# Side-chain changes in a minibinder against a DUF3168 domain-containing protein

The target is a DUF3168 domain-containing protein from Erysipelotrichales.

Target sequence: MTIDAIAYIQDELEKLGINYEFGMYTSHPVKYPYFVGEYSEVGEANEDGMDETTFIITGTTRGSLLELEEEKEKIRKHFKEHLAILGNSNGIAIYYSNAFTVPTDNDEIRRIQINLTIKEWKVE

Starting binder sequence: GSKFKKIKVLAQGLNKKNNRPLAFFKVDGEIFFAQGKSKSSSYADVGKKLDKNEEPFTQRRRYKDKKGKKRELDIVAIYDKKTKKSEVYVKDN

A model of the two together, with the target as the first chain:
Amino acid sequence: MTIDAIAYIQDELEKLGINYEFGMYTSHPVKYPYFVGEYSEVGEANEDGMDETTFIITGTTRGSLLELEEEKEKIRKHFKEHLAILGNSNGIAIYYSNAFTVPTDNDEIRRIQINLTIKEWKVE
Amino acid sequence: GSKFKKIKVLAQGLNKKNNRPLAFFKVDGEIFFAQGKSKSSSYADVGKKLDKNEEPFTQRRRYKDKKGKKRELDIVAIYDKKTKKSEVYVKDN
């Protein structure tokens, strides 16, 4: 997954008004809900020149689960099947895969995991 | 054999490095991204008479479908320098 793809996803999430950082949430004071992105590459692709990645967005709040569900719905609708050409000229396709609540050991914290499938086609 | 069929272009642009066309299209419910890799001299492959502003580019895409079957597509993108838009034609081999 290229740096251009990572940056594109951040830009799109910011356009949706989502409080988001890639890798680690470092903003202070902490604003809830906040979302953190990370990825895991799927391995060998089933198509020439295409890389597939699972992109994981974890939302955290001290408010209700409904806050997280509302933000998740923005992501789901926007990334149902999202196509773009990146600044490096690669093609990207983004798909919403699923989401689920994540147990925490702190009853003041609520968490959701949102999974996207990212397909990126490299150009010459 | 198969014939080229015109396919709806879902999104498009140009490769900034070489100004060759880039296009998303869908075949049998699957999304493909194609780039024009080599300029074709023949419009007869797709059955279209080209205008002077139109340039054909060809690509072959190999993939494995959801059933595991190896598939091969021949792709012709026709870029119009006047409109800055492409048409895409696909032949499933």
């Amino acid at each position: 997954m290229t740096i251009d793809a990572i940056a594109y996803i951040q830009d799109e999430l910011e356009k949706l008004g989502i409080n988001y950082e890639f890798g680690m949430y470092t903003s202070h004071p902490v604003k809830y809900p906040y979302f953190v992105g990370e990825y895991s590459e799927v391995g060998e692709a089933n198509e020439d020149g295409m890389d597939e990645t699972t992109f994981i967005i974890t939302g955290t709040t001290r408010g209700s689960l409904l806050e997280l569900e509302e933000e998740k719905e923005k992501i789901r609708k926007h990334f149902k099947e999202h196509l773009a050409i990146l600044g490096n000229s690669n093609g990207i396709a983004i798909y919403y895969s699923n989401a689920f609540t994540v147990p925490t050991d702190n009853d003041e914290i609520r968490r959701i995991q949102i999974n996207l499938t990212i397909k990126e086609w490299k150009v010459e | 054999g198969s014939k080229f069929k015109k396919i709806k272009v879902l999104a498009q642009g140009l490769n900034k490095k070489n100004n060759r066309p880039l296009a998303f299209f869908k075949v049998d419910g699957e999304i493909f991204f194609a780039q024009g890799k080599s300029k074709s001299s023949s419009y007869a492959d797709v059955g279209k008479k080209l205008d002077k502003n139109e340039e054909p580019f060809t690509q072959r895409r190999r993939y494995k479908d959801k059933k595991g079957k190896k598939r091969e597509l021949d792709i012709v993108a026709i870029y119009d320098k006047k409109t800055k838009k492409s048409e895409v034609y696909v032949k499933d081999n």

All structures and changes in binding described here are computed predictions, unconfirmed by measurement.

## Binder strands 4, 6 and 2

The first variant carries F33H in binder strand 4, where phenylalanine lies against target residues I85, N90, G91, W121 and V123. Computed binding goes down sharply relative to the starting design, which remains the reference. No reliable pose emerges, perhaps because the smaller, more polar histidine ring is a poor match for this largely hydrophobic surface.

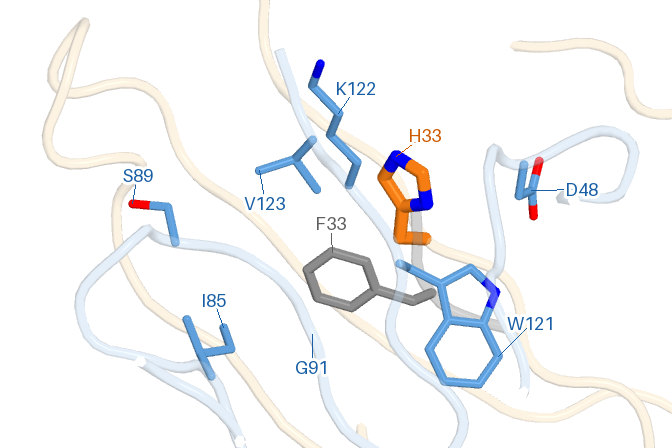
F33H, with the old side chain in gray, the new one in orange and target residues, including I85, G91, W121 and V123, in blue. Dashes in these pictures mark polar contacts in a single prediction; only those that persist from model to model count as bonds in the text.

In strand 6, R60K replaces an arginine that has no stable contact with the target. Computed binding goes down by a wide margin. Lysine makes no stable contact either, but the pose shifts and binder Y63 loses its packing against target E47. The contacts at position 60 do not explain this result.

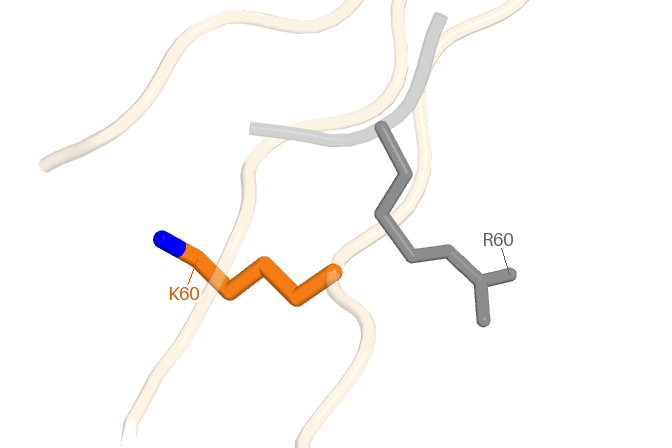
R60K, with the old binder overlaid on the new pose and no target residue close enough to draw.

The mutation A11K lengthens a strand 2 side chain that does not consistently reach the target. Computed binding goes up, and this variant becomes the reference. Lysine rests against target L83 and A84, while binder R62 gains a salt bridge to target D48 and binder K64 packs against target N46. The hydrocarbon part of lysine probably covers nonpolar surface beyond alanine's reach, though the distant contacts may also contribute.

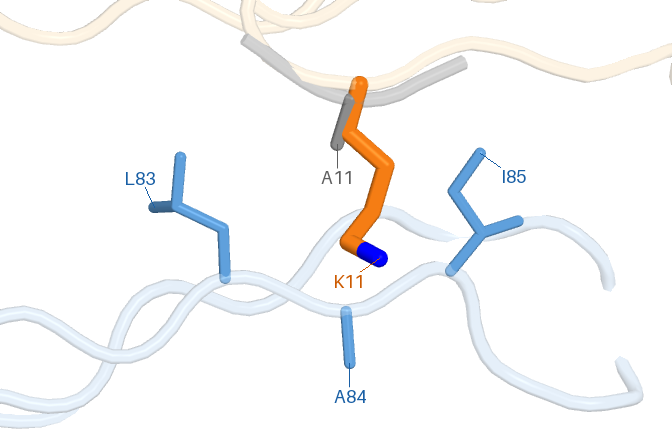
A11K beside target L83, A84 and I85.

R60K is next made in the reference containing A11K, where the arginine still has no stable target partner. This time computed binding is essentially unchanged, and the mutation is not kept. Lysine finds no partner, and the packing of binder K64 against target N46 is lost. The earlier penalty therefore seems to depend on the surrounding sequence or pose.

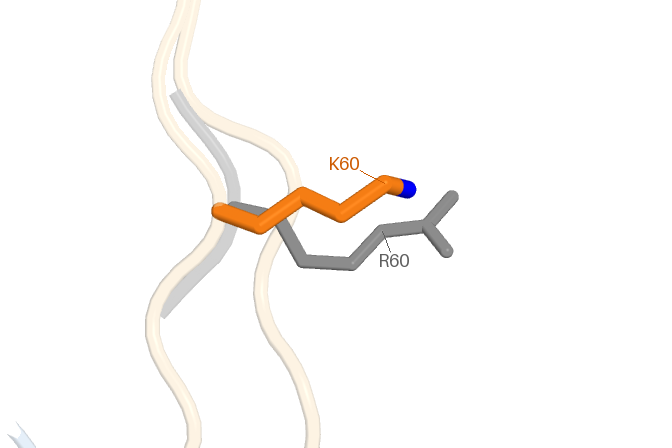
R60K, with no target residue near enough to be shown.

Back in strand 4, E30R reverses the charge of a glutamate that only grazes target K119. With this mutation computed binding goes up, so the reference now holds both A11K and E30R. Arginine forms a salt bridge with target E47, and binder R61 gains a hydrogen bond to the backbone of target D48, although binder K64 stops packing against target N46. A positive charge plausibly suits this acidic target loop better than a negative one.

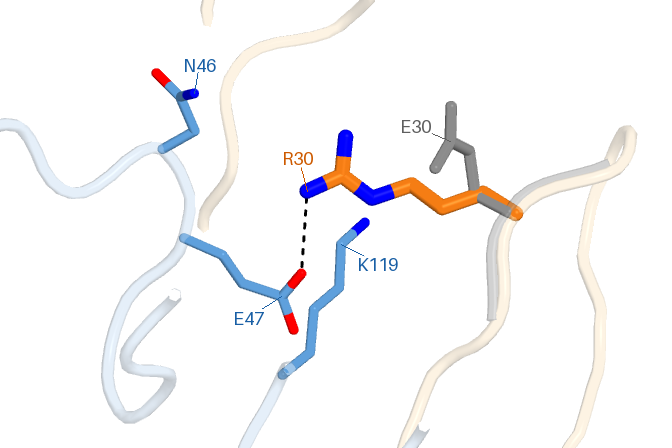
E30R with target N46, E47 and K119.

## The face opposite target W121, and binder strand 8

F33K puts a charged, flexible chain in place of the ring that contacts target I85, N90, G91, W121 and V123. Computed binding goes down steeply, and the reference is retained. The binder adopts a different pose, in which lysine touches only target W121. Lysine likely cannot reproduce the broad nonpolar face of the ring, and its charge would be costly to bury.

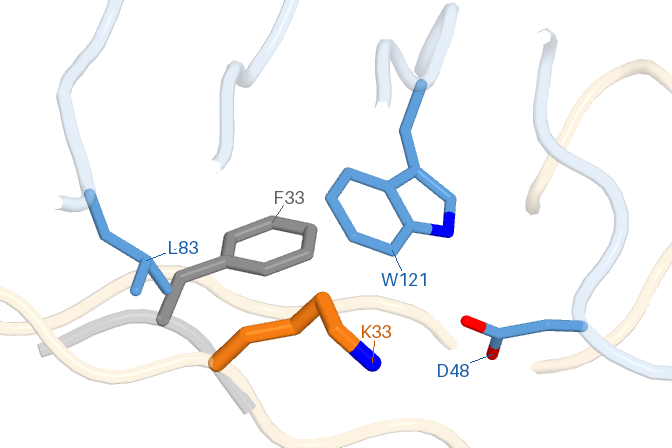
F33K near target D48, L83 and W121, with the old binder overlaid on the new pose.

The strand 8 mutation K85E reverses the charge of a binder lysine with no persistent target contact. Computed binding holds about level, leaving the reference as it is. Glutamate also makes no lasting contact, which suggests that charge matters little at this position.

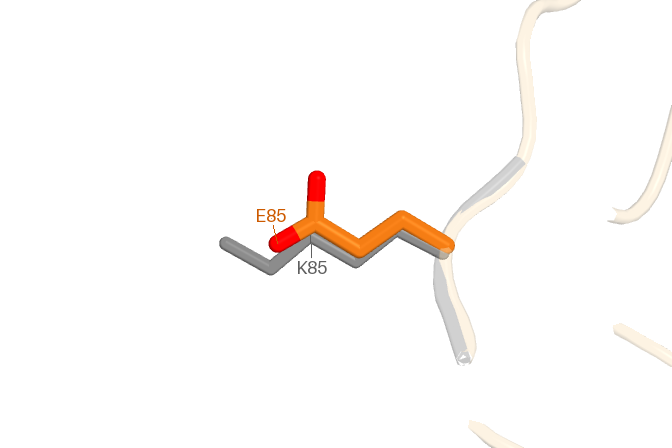
K85E on the binder, with no target residue within drawing range.

In strand 3, F24L alters a phenylalanine that lies across target L83, A84, I85, G91, I92 and W121. Computed binding goes down, so phenylalanine stays. Leucine still meets target A84, G91 and W121 but loses L83, I85 and I92. Binder K11 also parts from target A84 and I85, and binder N15 loses a hydrogen bond to the backbone of target E124. New contacts from binder I31 to target W121 and binder Q35 to target E124 apparently fail to compensate for the smaller side chain.

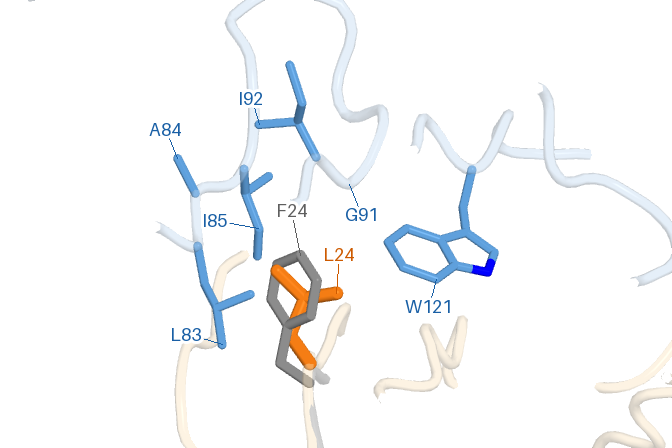
F24L among target L83, A84, I85, G91, I92 and W121.

F24Q exchanges the same ring, with its contacts from target L83 to W121, for a polar amide. Here computed binding goes down a long way, and the variant is set aside. The binder cannot be placed with confidence. Taken with the leucine variant, this suggests that losing bulk at position 24 is costly and that losing hydrophobicity as well costs more.

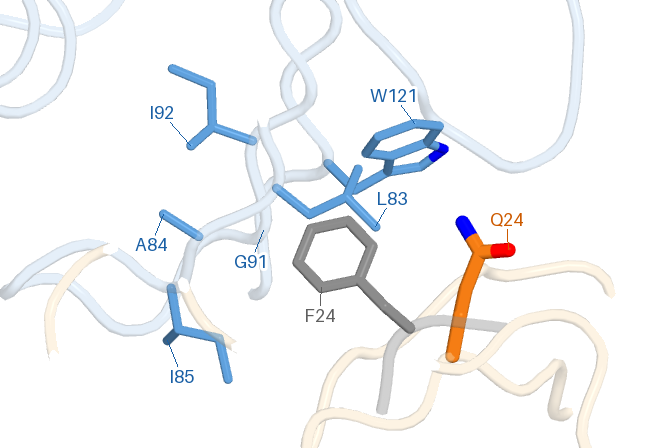
F24Q with target L83, A84, I85, G91, I92 and W121.

F33Y adds a hydroxyl to the strand 4 ring seated among target I85, N90, G91, W121 and V123. Computed binding goes down markedly, and the reference stands. The pose shifts, tyrosine keeps only its contact with target W121, and binder N15 and K16 lose their hold on target S89, with N15 also releasing target E124. The site may lack either room or a hydrogen-bonding partner for the hydroxyl, so an aromatic ring alone seems insufficient.

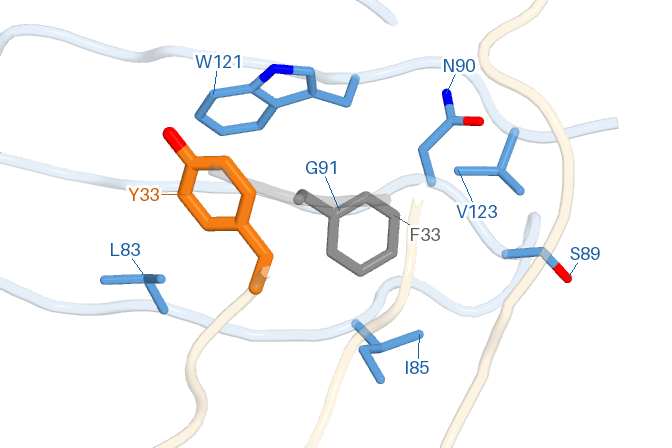
F33Y amid target residues including I85, N90, G91, W121 and V123.

## Binder strand 2 and the adjoining loop

K11L removes the charge from the binder side chain that now lies along target L83, A84 and I85. There is no appreciable change in computed binding, and lysine is carried forward. Leucine touches the same residues, while binder Q35 gains a hydrogen bond to the backbone of target E124 and binder F24 loses contact with target A84. The advantage of lysine over alanine thus probably comes from nonpolar reach rather than charge.

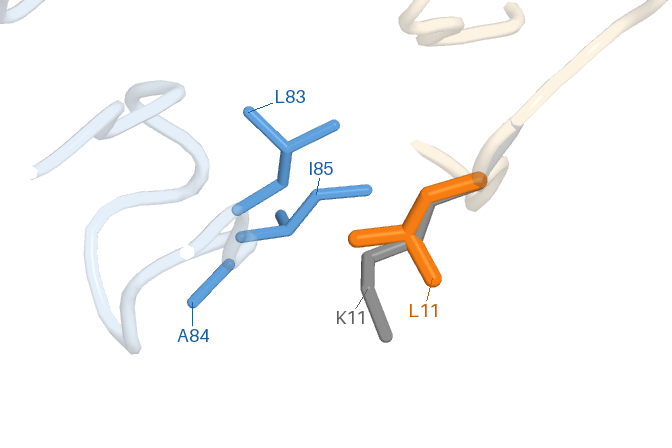
K11L alongside target L83, A84 and I85.

In the loop after strand 2, N18T replaces an asparagine that just brushes target E124. Computed binding stays much the same, as does the contact, since threonine also only skims E124. Neither side chain appears to contribute much, and the reference keeps asparagine.

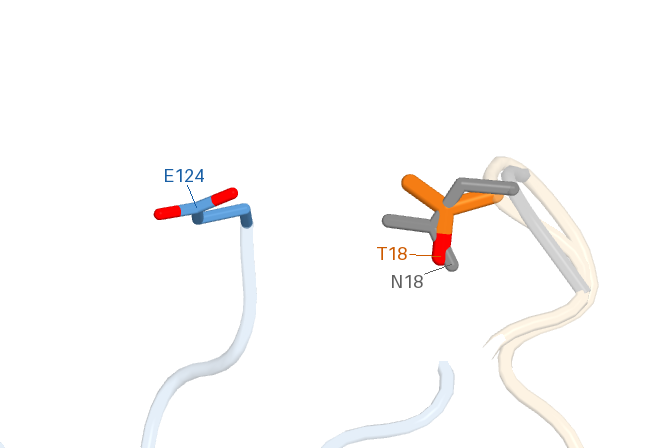
N18T next to target E124.

## Binder strands 4 and 7

F33T substitutes a short, hydroxyl-bearing side chain for the strand 4 ring that covers target I85, N90, G91, W121 and V123. Computed binding goes down heavily, so the reference is unchanged. The prediction yields no dependable pose, and threonine is probably too small and too polar to fill the site.

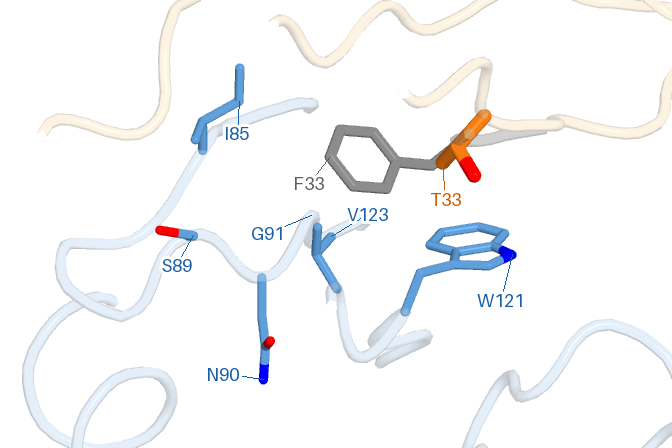
F33T with target I85, S89, N90, G91, W121 and V123.

I31L moves the branch point of a strand 4 side chain that rests on target E81 and L83. In this variant computed binding goes down, and isoleucine is retained. Leucine keeps target L83 but trades E81 for W121. Binder F24 loses its packing against target A84 and I85, and binder R62 loses a backbone hydrogen bond to target D48. Because the isomers are similar in size and hydrophobicity, shape is the likely cause, perhaps through its effect on the seating of F24.

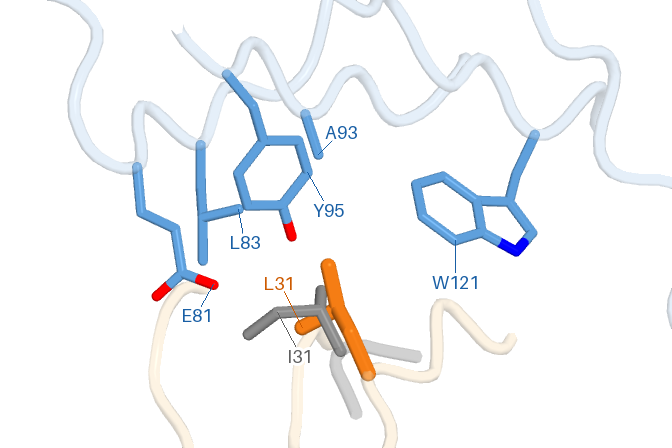
I31L near target E81, L83, A93, Y95 and W121.

With F33L, a branched aliphatic chain takes the place of the phenylalanine touching target I85, N90, G91, W121 and V123. Computed binding goes down greatly, and the mutation is dropped. Leucine reaches only target W121. Binder L22, I31 and R61 gain contacts with target V123, W121 and D48, respectively, while binder K11, F24 and I31 lose theirs with target I85, A84 and E81. Hydrophobicity alone seems insufficient, and the variants at position 33 together point to a need for the size, flatness and nonpolar character of phenylalanine.

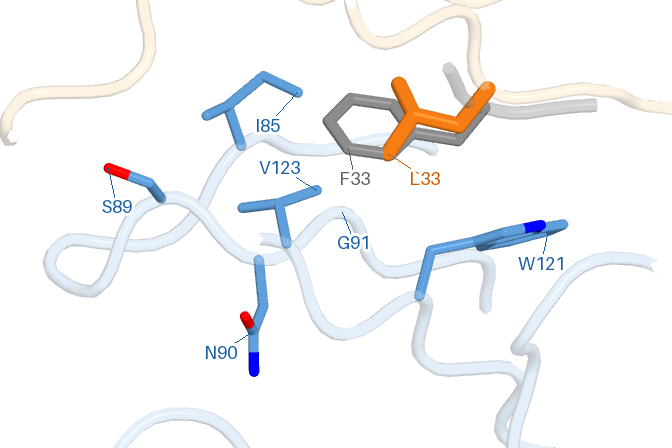
F33L among target I85, S89, N90, G91, W121 and V123.

In strand 7, D80N neutralizes a binder aspartate that has no consistent partner on the target. Computed binding is left about where it was, and the reference keeps aspartate. Asparagine does not engage the target either, so this charge appears unimportant to the interface.

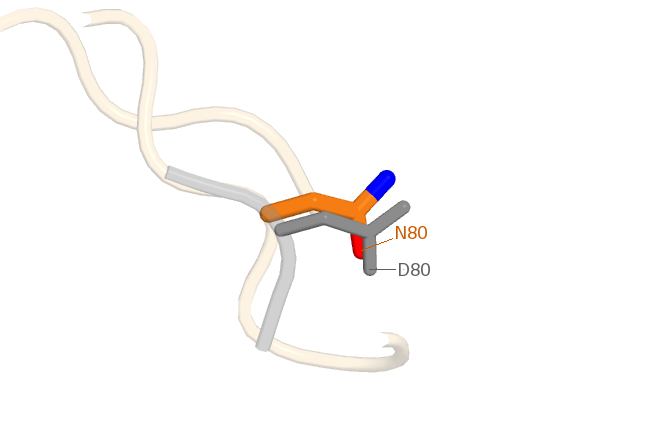
D80N on the binder, with no target residue close enough to appear.

## The interface as a whole

The best design by computed binding carries A11K and E30R. It is predicted to improve on the starting design, and its interface is modelled with confidence.

Final binder sequence: GSKFKKIKVLKQGLNKKNNRPLAFFKVDGRIFFAQGKSKSSSYADVGKKLDKNEEPFTQRRRYKDKKGKKRELDIVAIYDKKTKKSEVYVKDN

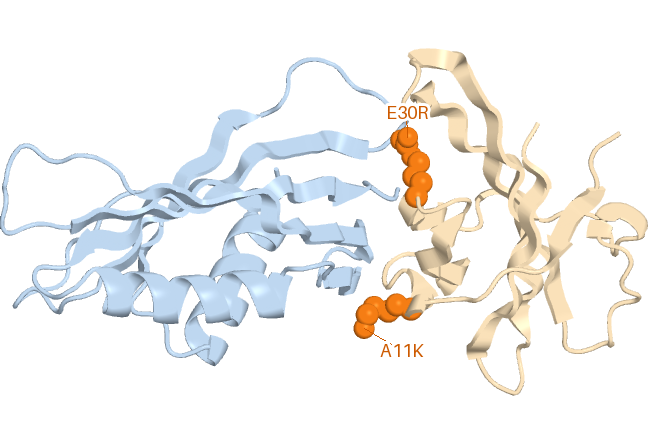
The whole final complex, with the target in pale blue, the binder in pale orange and the side chains changed by A11K and E30R as orange spheres.

The predictions favor an interface built on binder F24 and F33, which cover the largely hydrophobic target surface around L83, I85, G91 and W121. Beside them, isoleucine is preferred to leucine at binder position 31, and position 11 benefits from a side chain long enough to reach target L83 to I85, with lysine and leucine serving about equally. Toward the acidic target loop at E47 and D48, the predictions favor positive charge, with arginine at binder position 30 joining the salt bridges of binder R61 and R62.

The mutations tried at binder positions 18, 80 and 85 matter little, whereas R60K is neutral in one background and strongly unfavorable in another. The main changes to avoid are those that shrink either phenylalanine or make it more polar, above all at position 33, where even tyrosine and leucine sharply lower computed binding.